Researcher: The target is an acyl-CoA synthetase from Dyella, possibly just one domain of it: MREPRVLGVQSDGSTCTLDLHLPRELAWFAGHFRDFPVLPGVVQLQWALAFGARHLGTPEACRQLEMLKFQRLLRPEDRVQLHLIWHVERRRLQFAYRQGELEFASGRFAWSQDHD

The starting minibinder is: MSEELKKFLKKYEDELSEPEVEAIKKFVEKNSGVDSNIKFKILDAIIEAEKNGVEDIDIEAYLKEE

Co-folded model of the target and the binder:
Amino acid sequence: MREPRVLGVQSDGSTCTLDLHLPRELAWFAGHFRDFPVLPGVVQLQWALAFGARHLGTPEACRQLEMLKFQRLLRPEDRVQLHLIWHVERRRLQFAYRQGELEFASGRFAWSQDHD
Amino acid sequence: MSEELKKFLKKYEDELSEPEVEAIKKFVEKNSGVDSNIKFKILDAIIEAEKNGVEDIDIEAYLKEE
Repeated sequence: MREPRVLGVQSDGSTCTLDLHLPRELAWFAGHFRDFPVLPGVVQLQWALAFGARHLGTPEACRQLEMLKFQRLLRPEDRVQLHLIWHVERRRLQFAYRQGELEFASGRFAWSQDHD
Repeated sequence: MSEELKKFLKKYEDELSEPEVEAIKKFVEKNSGVDSNIKFKILDAIIEAEKNGVEDIDIEAYLKEE
């Protein structure tokens, strides 16, 4: 198993919120790390890109990664919301994994330089 | 597989599971448009924090040059 369980999706053209459950059967929990299984940050990035492409039509591969923060570890059986915001004019997809006010990870994918 | 990716995976060969190695390979290869130095610095920071159980990592600060 390599995908989260999607319990619900709400979107409105430029935003998407996914209600996720992380089954202990996910492939990354079996060996990462020994006595303390955690969801790899690289998988969190991949899911944010894939769900953005699926629900908001954003590009499937990014050109830049911005404002990445990993504040709390995601564990087996966690319930978490993935919040996505597509800023079409700036060509940026913002993501955040949250449980209410608790933020687990956040960042932004970019497809253009923002020198201004 | 690129030489940079081979070196990166060898650095972590005793710490990464096969599914995680697969995820890293897919991420690196799919997102080839991201600068390689930045891409591997991001992955390095993520893995080191996870390995040590460290929270509150600001990757942007890690990537800034002085």

Every structure and binding effect here is computed rather than measured.

What happens with binder edits P19V and E55I? P19 touches the target's A27 and hydrogen-bonds to W28 through backbone, while E55 rests against the target's Q71 and R72.

Modeller: Predicted affinity is lower, so the starting design remains the parent. Both new residues keep those neighbours, but the hydrogen bond disappears. Neither edit can be blamed individually.

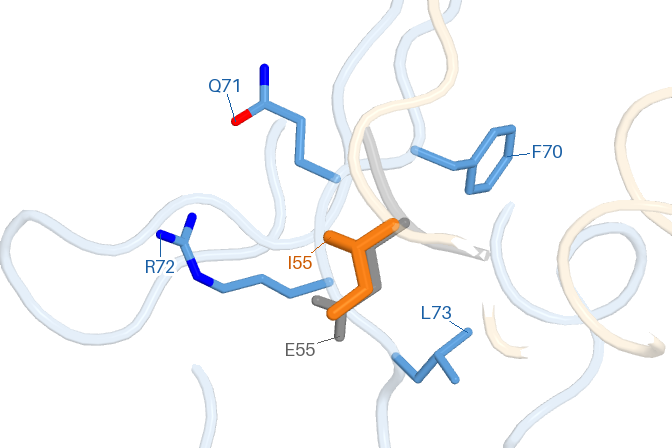
E55I beside target residues F70 to L73, with the old side chain gray, the new one orange and the target's residues blue. Throughout, dashed lines are the polar contacts of just the one model drawn; a bond that most other predictions lack is treated as absent in the text.

Researcher: And I57V? This binder loop residue pairs its backbone with that of the target's F70.

Modeller: The modelled interaction gets stronger, and this variant becomes the parent. Valine makes the same backbone bond, so the contacts don't explain the gain.

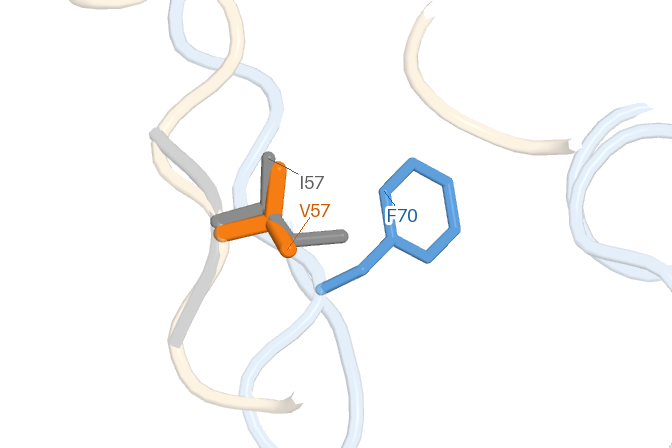
I57V beside the target's F70.

Researcher: What about D58E with I59A? D58 touches the target's K69, while I59 pairs with the backbone of target L68 and packs against L68 and F70.

Modeller: This is expected to be a much weaker binder, so the parent stays. Neither new residue holds a steady contact, and binder E55 and D56 lose hydrogen bonds too. Together the edits seem to loosen the whole stretch.

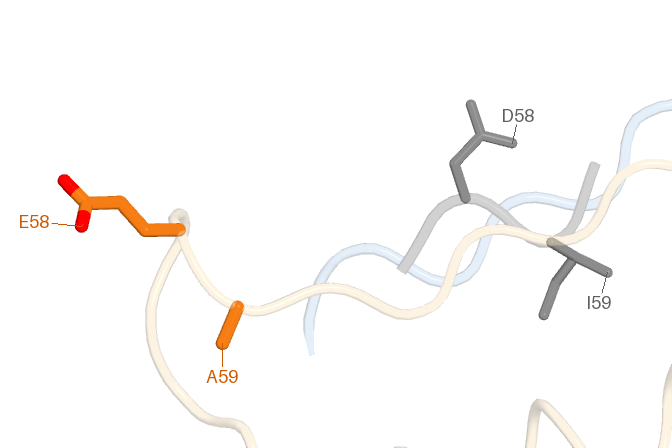
D58E and I59A, with the old binder laid onto the new pose.

Researcher: How do E15Y and D56L fare? E15 grazes the target's G31 and F33, and D56 forms backbone bonds with target F70 and Q71.

Modeller: The predicted effect is strongly negative, and both are dropped. Tyrosine reaches F33, but leucine only rests against Q71, and binder E55 lets go of target R72 and L73. The lost backbone pairing plausibly outweighs the added packing.

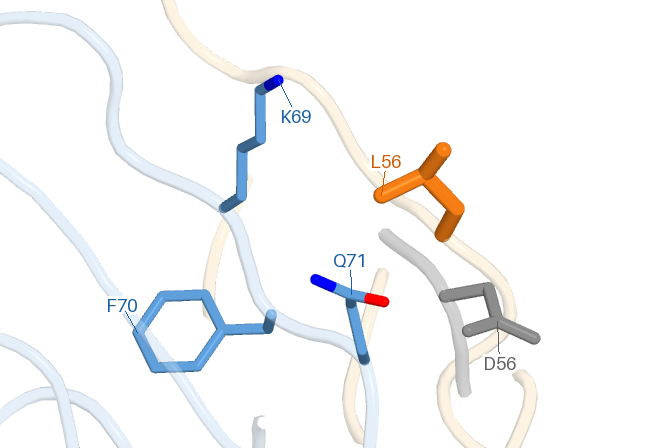
D56L near the target's K69, F70 and Q71.

Researcher: What does E20I do? The glutamate, in the binder's second helix, hydrogen-bonds to the target's H32 and lies against H32 and P40.

Modeller: It gives higher predicted affinity and joins V57 in the parent. Isoleucine gives up the hydrogen bond but keeps both packing partners. A nonpolar side chain probably suits these rings better, since partly burying a charge is costly.

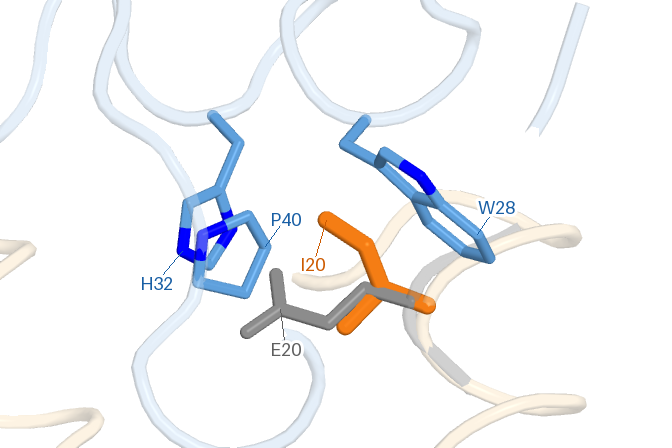
E20I with the target's W28, H32 and P40.

Researcher: And G33V with E60W? G33 hardly reaches the target's R63. Binder E60 touches target M67 and hydrogen-bonds to its backbone.

Modeller: The modelled interaction gets weaker, leaving the parent unchanged. Valine meets R63 and tryptophan stays against M67, but the hydrogen bond goes. That loss could be responsible, as could removing a flexible loop glycine.

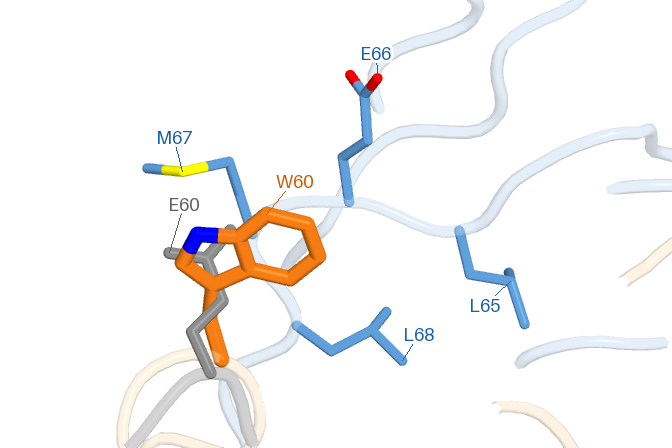
E60W alongside target residues L65 to L68.

Researcher: What about V34I, where the binder's valine sits against the target's C62 and R63?

Modeller: Predicted affinity is about the same, so valine stays. Isoleucine also reaches target L65, suggesting room for an extra carbon but little reward.

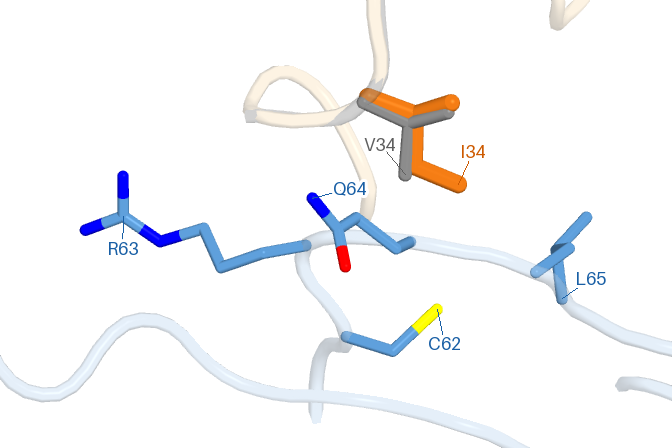
V34I beside target residues C62 to L65.

Researcher: Suppose we combine E22M and K51L. E22 forms a salt bridge with the target's R2, and K51 leans on target F33.

Modeller: The predicted effect is neutral, and neither is kept. Leucine still touches F33, while methionine finds no lasting partner. The salt bridge may be dispensable, unless leucine offsets its loss.

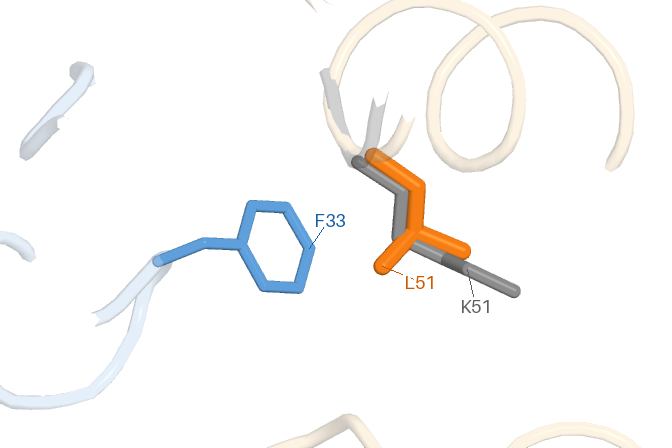
K51L against the target's F33.

Researcher: And E15D, at that binder position skimming the target's G31 and F33?

Modeller: The modelled interaction is essentially unchanged, so the parent stands. Aspartate keeps the charge and the same faint contacts, as suits a peripheral position.

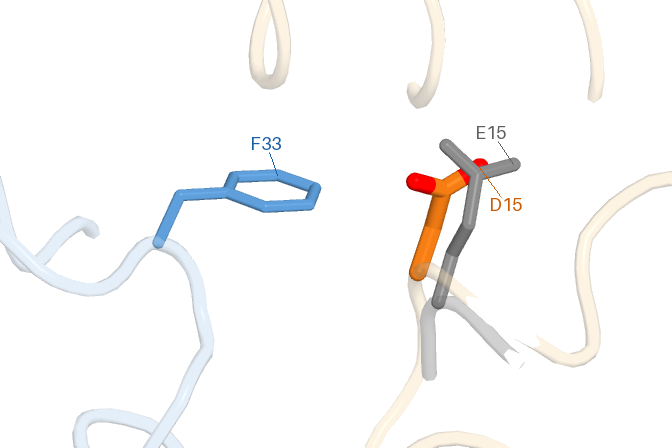
E15D near the target's F33.

Researcher: What does I24V do? The binder's isoleucine only brushes the target's V42.

Modeller: It is expected to bind about as well as the parent and isn't adopted. Valine has no steady target contact, so the original touch probably contributes little.

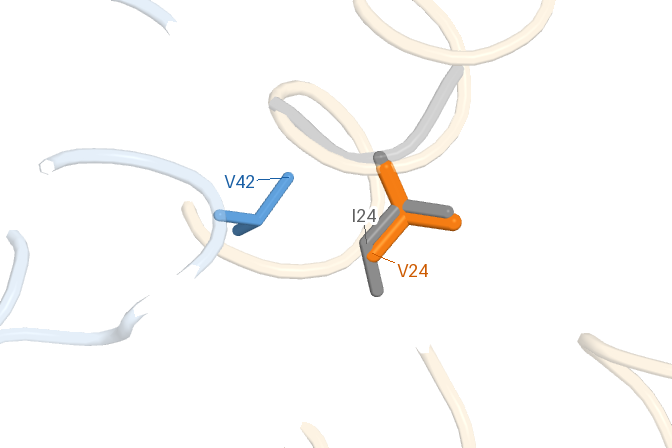
I24V near the target's V42.

Researcher: How about I42R with I59Y? Binder I42 packs against the target's L65 and L68, and I59 against L68 and F70.

Modeller: Predicted affinity is far lower, so both are discarded. Tyrosine retains the old contacts, but arginine trades its packing for a hydrogen bond to the L65 backbone. The binder shifts, and its K30 loses a salt bridge to target E60. Charge beside two leucines is a likely problem, though tyrosine's bulk may contribute.

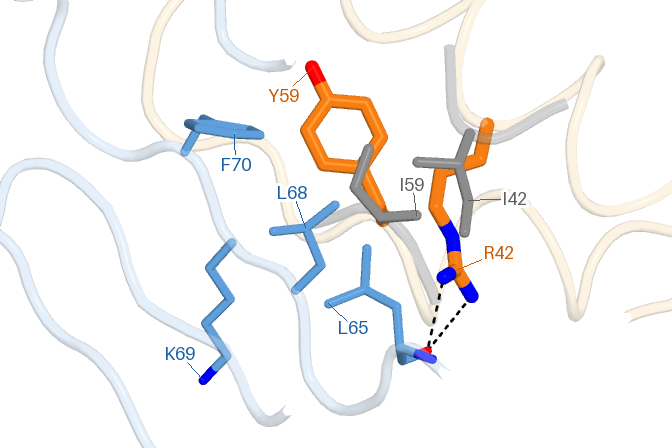
I42R and I59Y with the target's L65, L68, K69 and F70.

Researcher: And P19E? The binder's proline lies against the target's A27 and W28.

Modeller: There is no real change in predicted affinity, and proline stays. Glutamate touches the same pair, so the proline ring appears inessential.

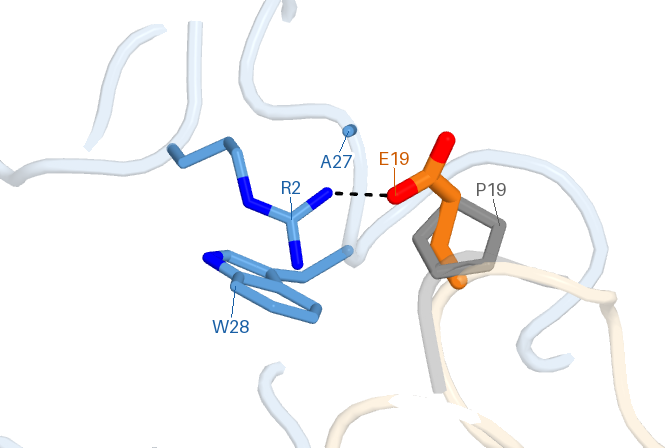
P19E with the target's R2, A27 and W28.

Researcher: What happens with L16D and I59A? L16 lightly touches the target's H32 and F33, while I59 holds target L68 and F70.

Modeller: The modelled interaction gets much weaker, and the parent is retained. Aspartate gains a salt bridge with target R34. Alanine keeps its L68 contacts but cannot reach F70. Both variants containing I59A fare badly, which points toward needing a larger side chain, though neither isolates it.

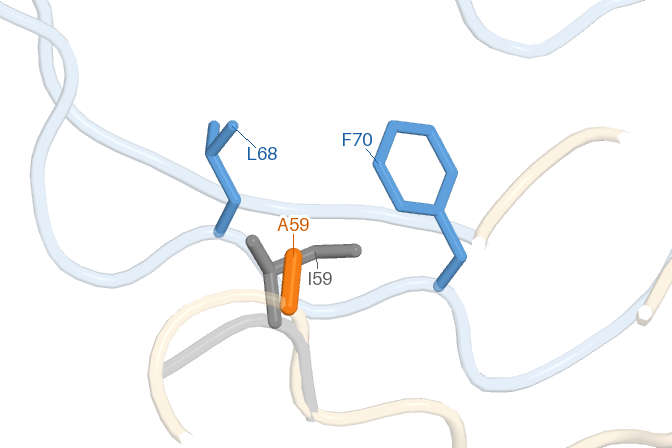
I59A beside the target's L68 and F70.

Researcher: What about F27V? This ring on the binder's second helix touches the target's V42, L45, Q46 and L65.

Modeller: The predicted effect is negative and large, so phenylalanine stays. Valine reaches only V42, and binder A23 loses its hydrogen bond to Q46. The ring apparently fills a broad, mostly nonpolar patch that valine cannot span.

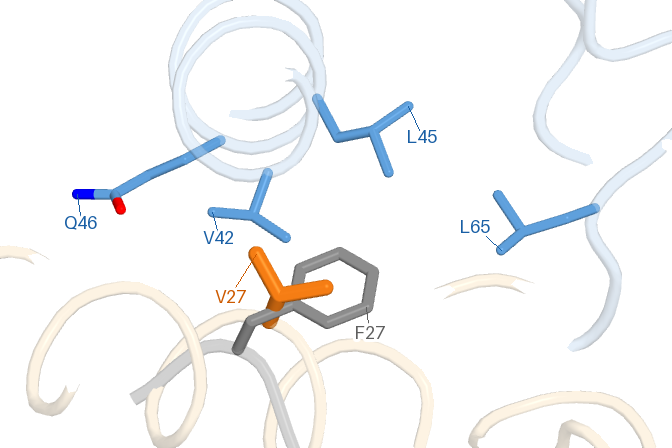
F27V among the target's V42, L45, Q46 and L65.

Researcher: And E50S? From the binder's third helix, E50 hydrogen-bonds to the target's H32 and the G41 backbone, and packs against F33, V38 and P40.

Modeller: This variant is expected to be a far weaker binder and is set aside. No reliable binding pose emerges, so its contacts are uncertain. Serine is presumably too short to bridge both hydrogen-bond partners.

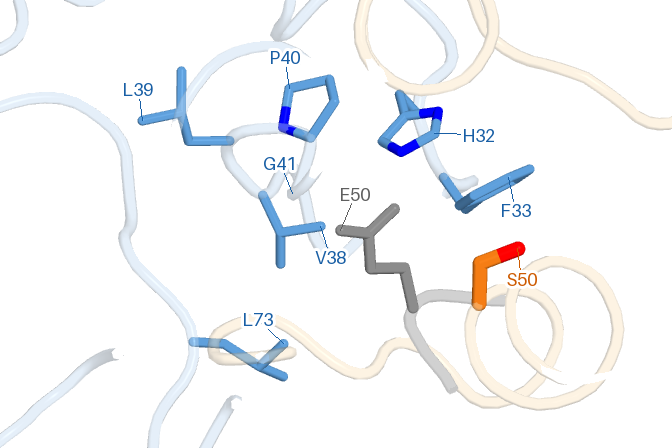
E50S laid onto the parent's pose, with the target's H32, F33, V38 to G41 and L73.

Researcher: What does I24F do, given the binder isoleucine's slight contact with the target's V42?

Modeller: Predicted affinity is lower, so the edit is left out. The ring does pack against V42, and the contacts don't explain the decline. Since valine is tolerated, extra bulk may strain the binder's own packing.

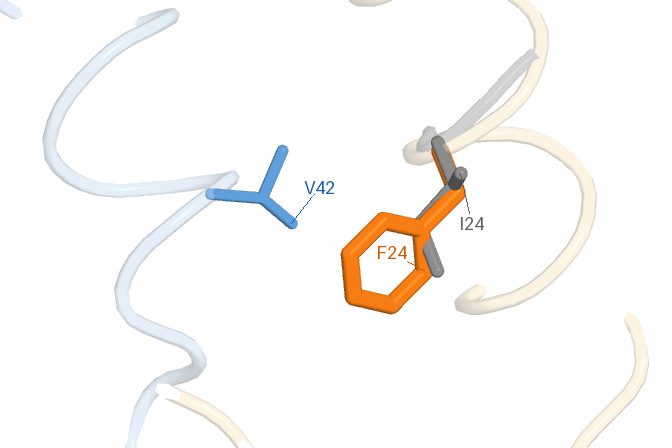
I24F beside the target's V42.

Researcher: And V34T, at the binder position against the target's C62 and R63?

Modeller: The modelled interaction gets far weaker, and the parent keeps valine. Threonine replaces the packing with a hydrogen bond to the R63 backbone. It resembles valine in shape, and isoleucine is tolerated, so nonpolar character is probably what counts.

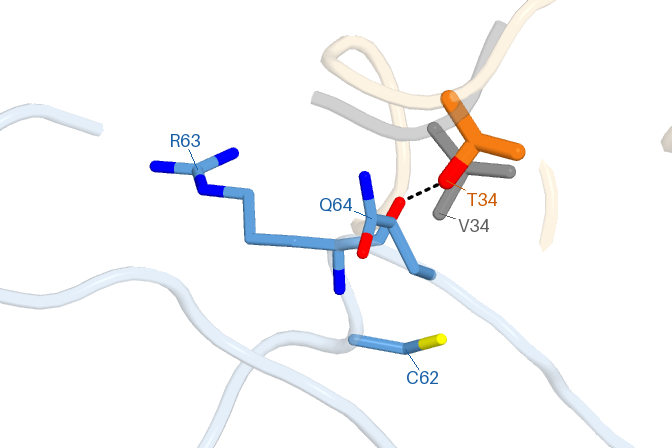
V34T beside the target's C62, R63 and Q64.

Researcher: How do A23K and K26R fare? A23 touches the target's W28 and makes a backbone hydrogen bond with target Q46, which K26 just grazes.

Modeller: The predicted effect is negative, so neither carries forward. Lysine contacts W28 and hydrogen-bonds to Q46, while arginine has no steady partner. Binder F27 loses target Q46 and L65, perhaps crowded away by the lysine, although the edits aren't separated.

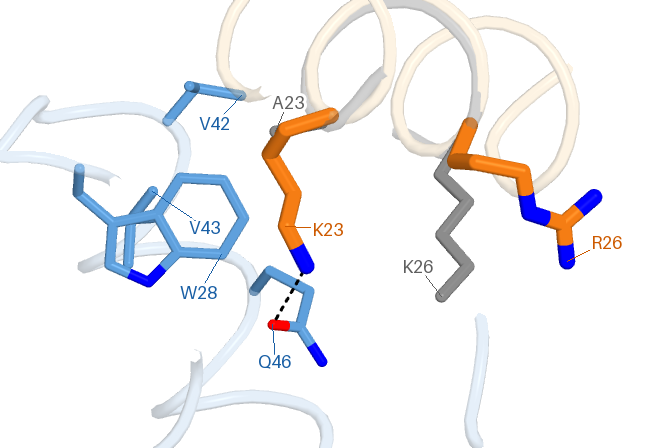
A23K and K26R with the target's W28, V42, V43 and Q46.

Researcher: What about V57L with E65A? V57 pairs with the backbone of the target's F70, and binder E65 has no steady target contact.

Modeller: This is expected to be a stronger binder, and it becomes the parent. Leucine keeps the backbone bond and adds packing against F70, which neither isoleucine nor valine makes. That may explain the gain, but E65A could contribute despite staying clear of the target, since alanine favors helices.

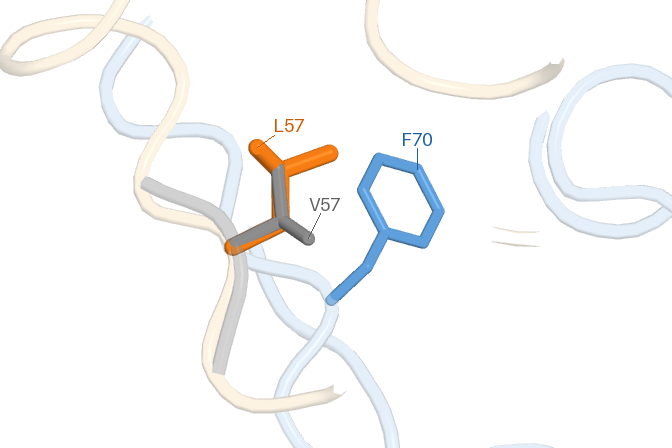
V57L beside the target's F70.

Researcher: Which design is best overall?

Modeller: That variant, which differs from the start by E20I, I57L and E65A. Its predicted affinity is much higher than the starting design's, and its interface is confidently modelled. The sequence is: MSEELKKFLKKYEDELSEPIVEAIKKFVEKNSGVDSNIKFKILDAIIEAEKNGVEDLDIEAYLKAE

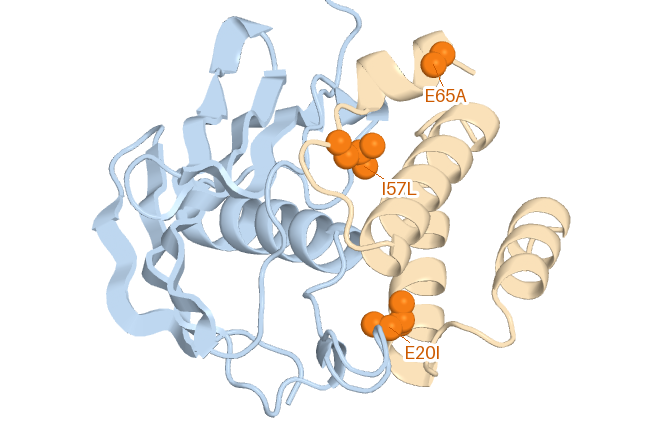
The whole final complex, with the target pale blue, the binder pale orange and the side chains that differ from the start as orange spheres.

Researcher: So what does this target want from a binder?

Modeller: The predictions favor a large ring at binder position 27, covering the target's V42, L45 and Q46, and a glutamate at 50 that bridges target H32 and G41. They favor nonpolar side chains at 20, against target H32 and P40, and at 34, against target C62 and R63.

Evidence from paired edits is less certain. It favors keeping binder residues 56, 57 and 59 paired with the backbone of target L68, F70 and Q71, with leucine at 57 and isoleucines at 42 and 59 covering the nearby nonpolar side chains. Binder positions 15 and 19 look more forgiving.

The predictions argue against shrinking binder positions 27, 50 and probably 59, adding bulk at 24 and perhaps 23, or trading nonpolar packing for a hydrogen bond at 34 and possibly 42.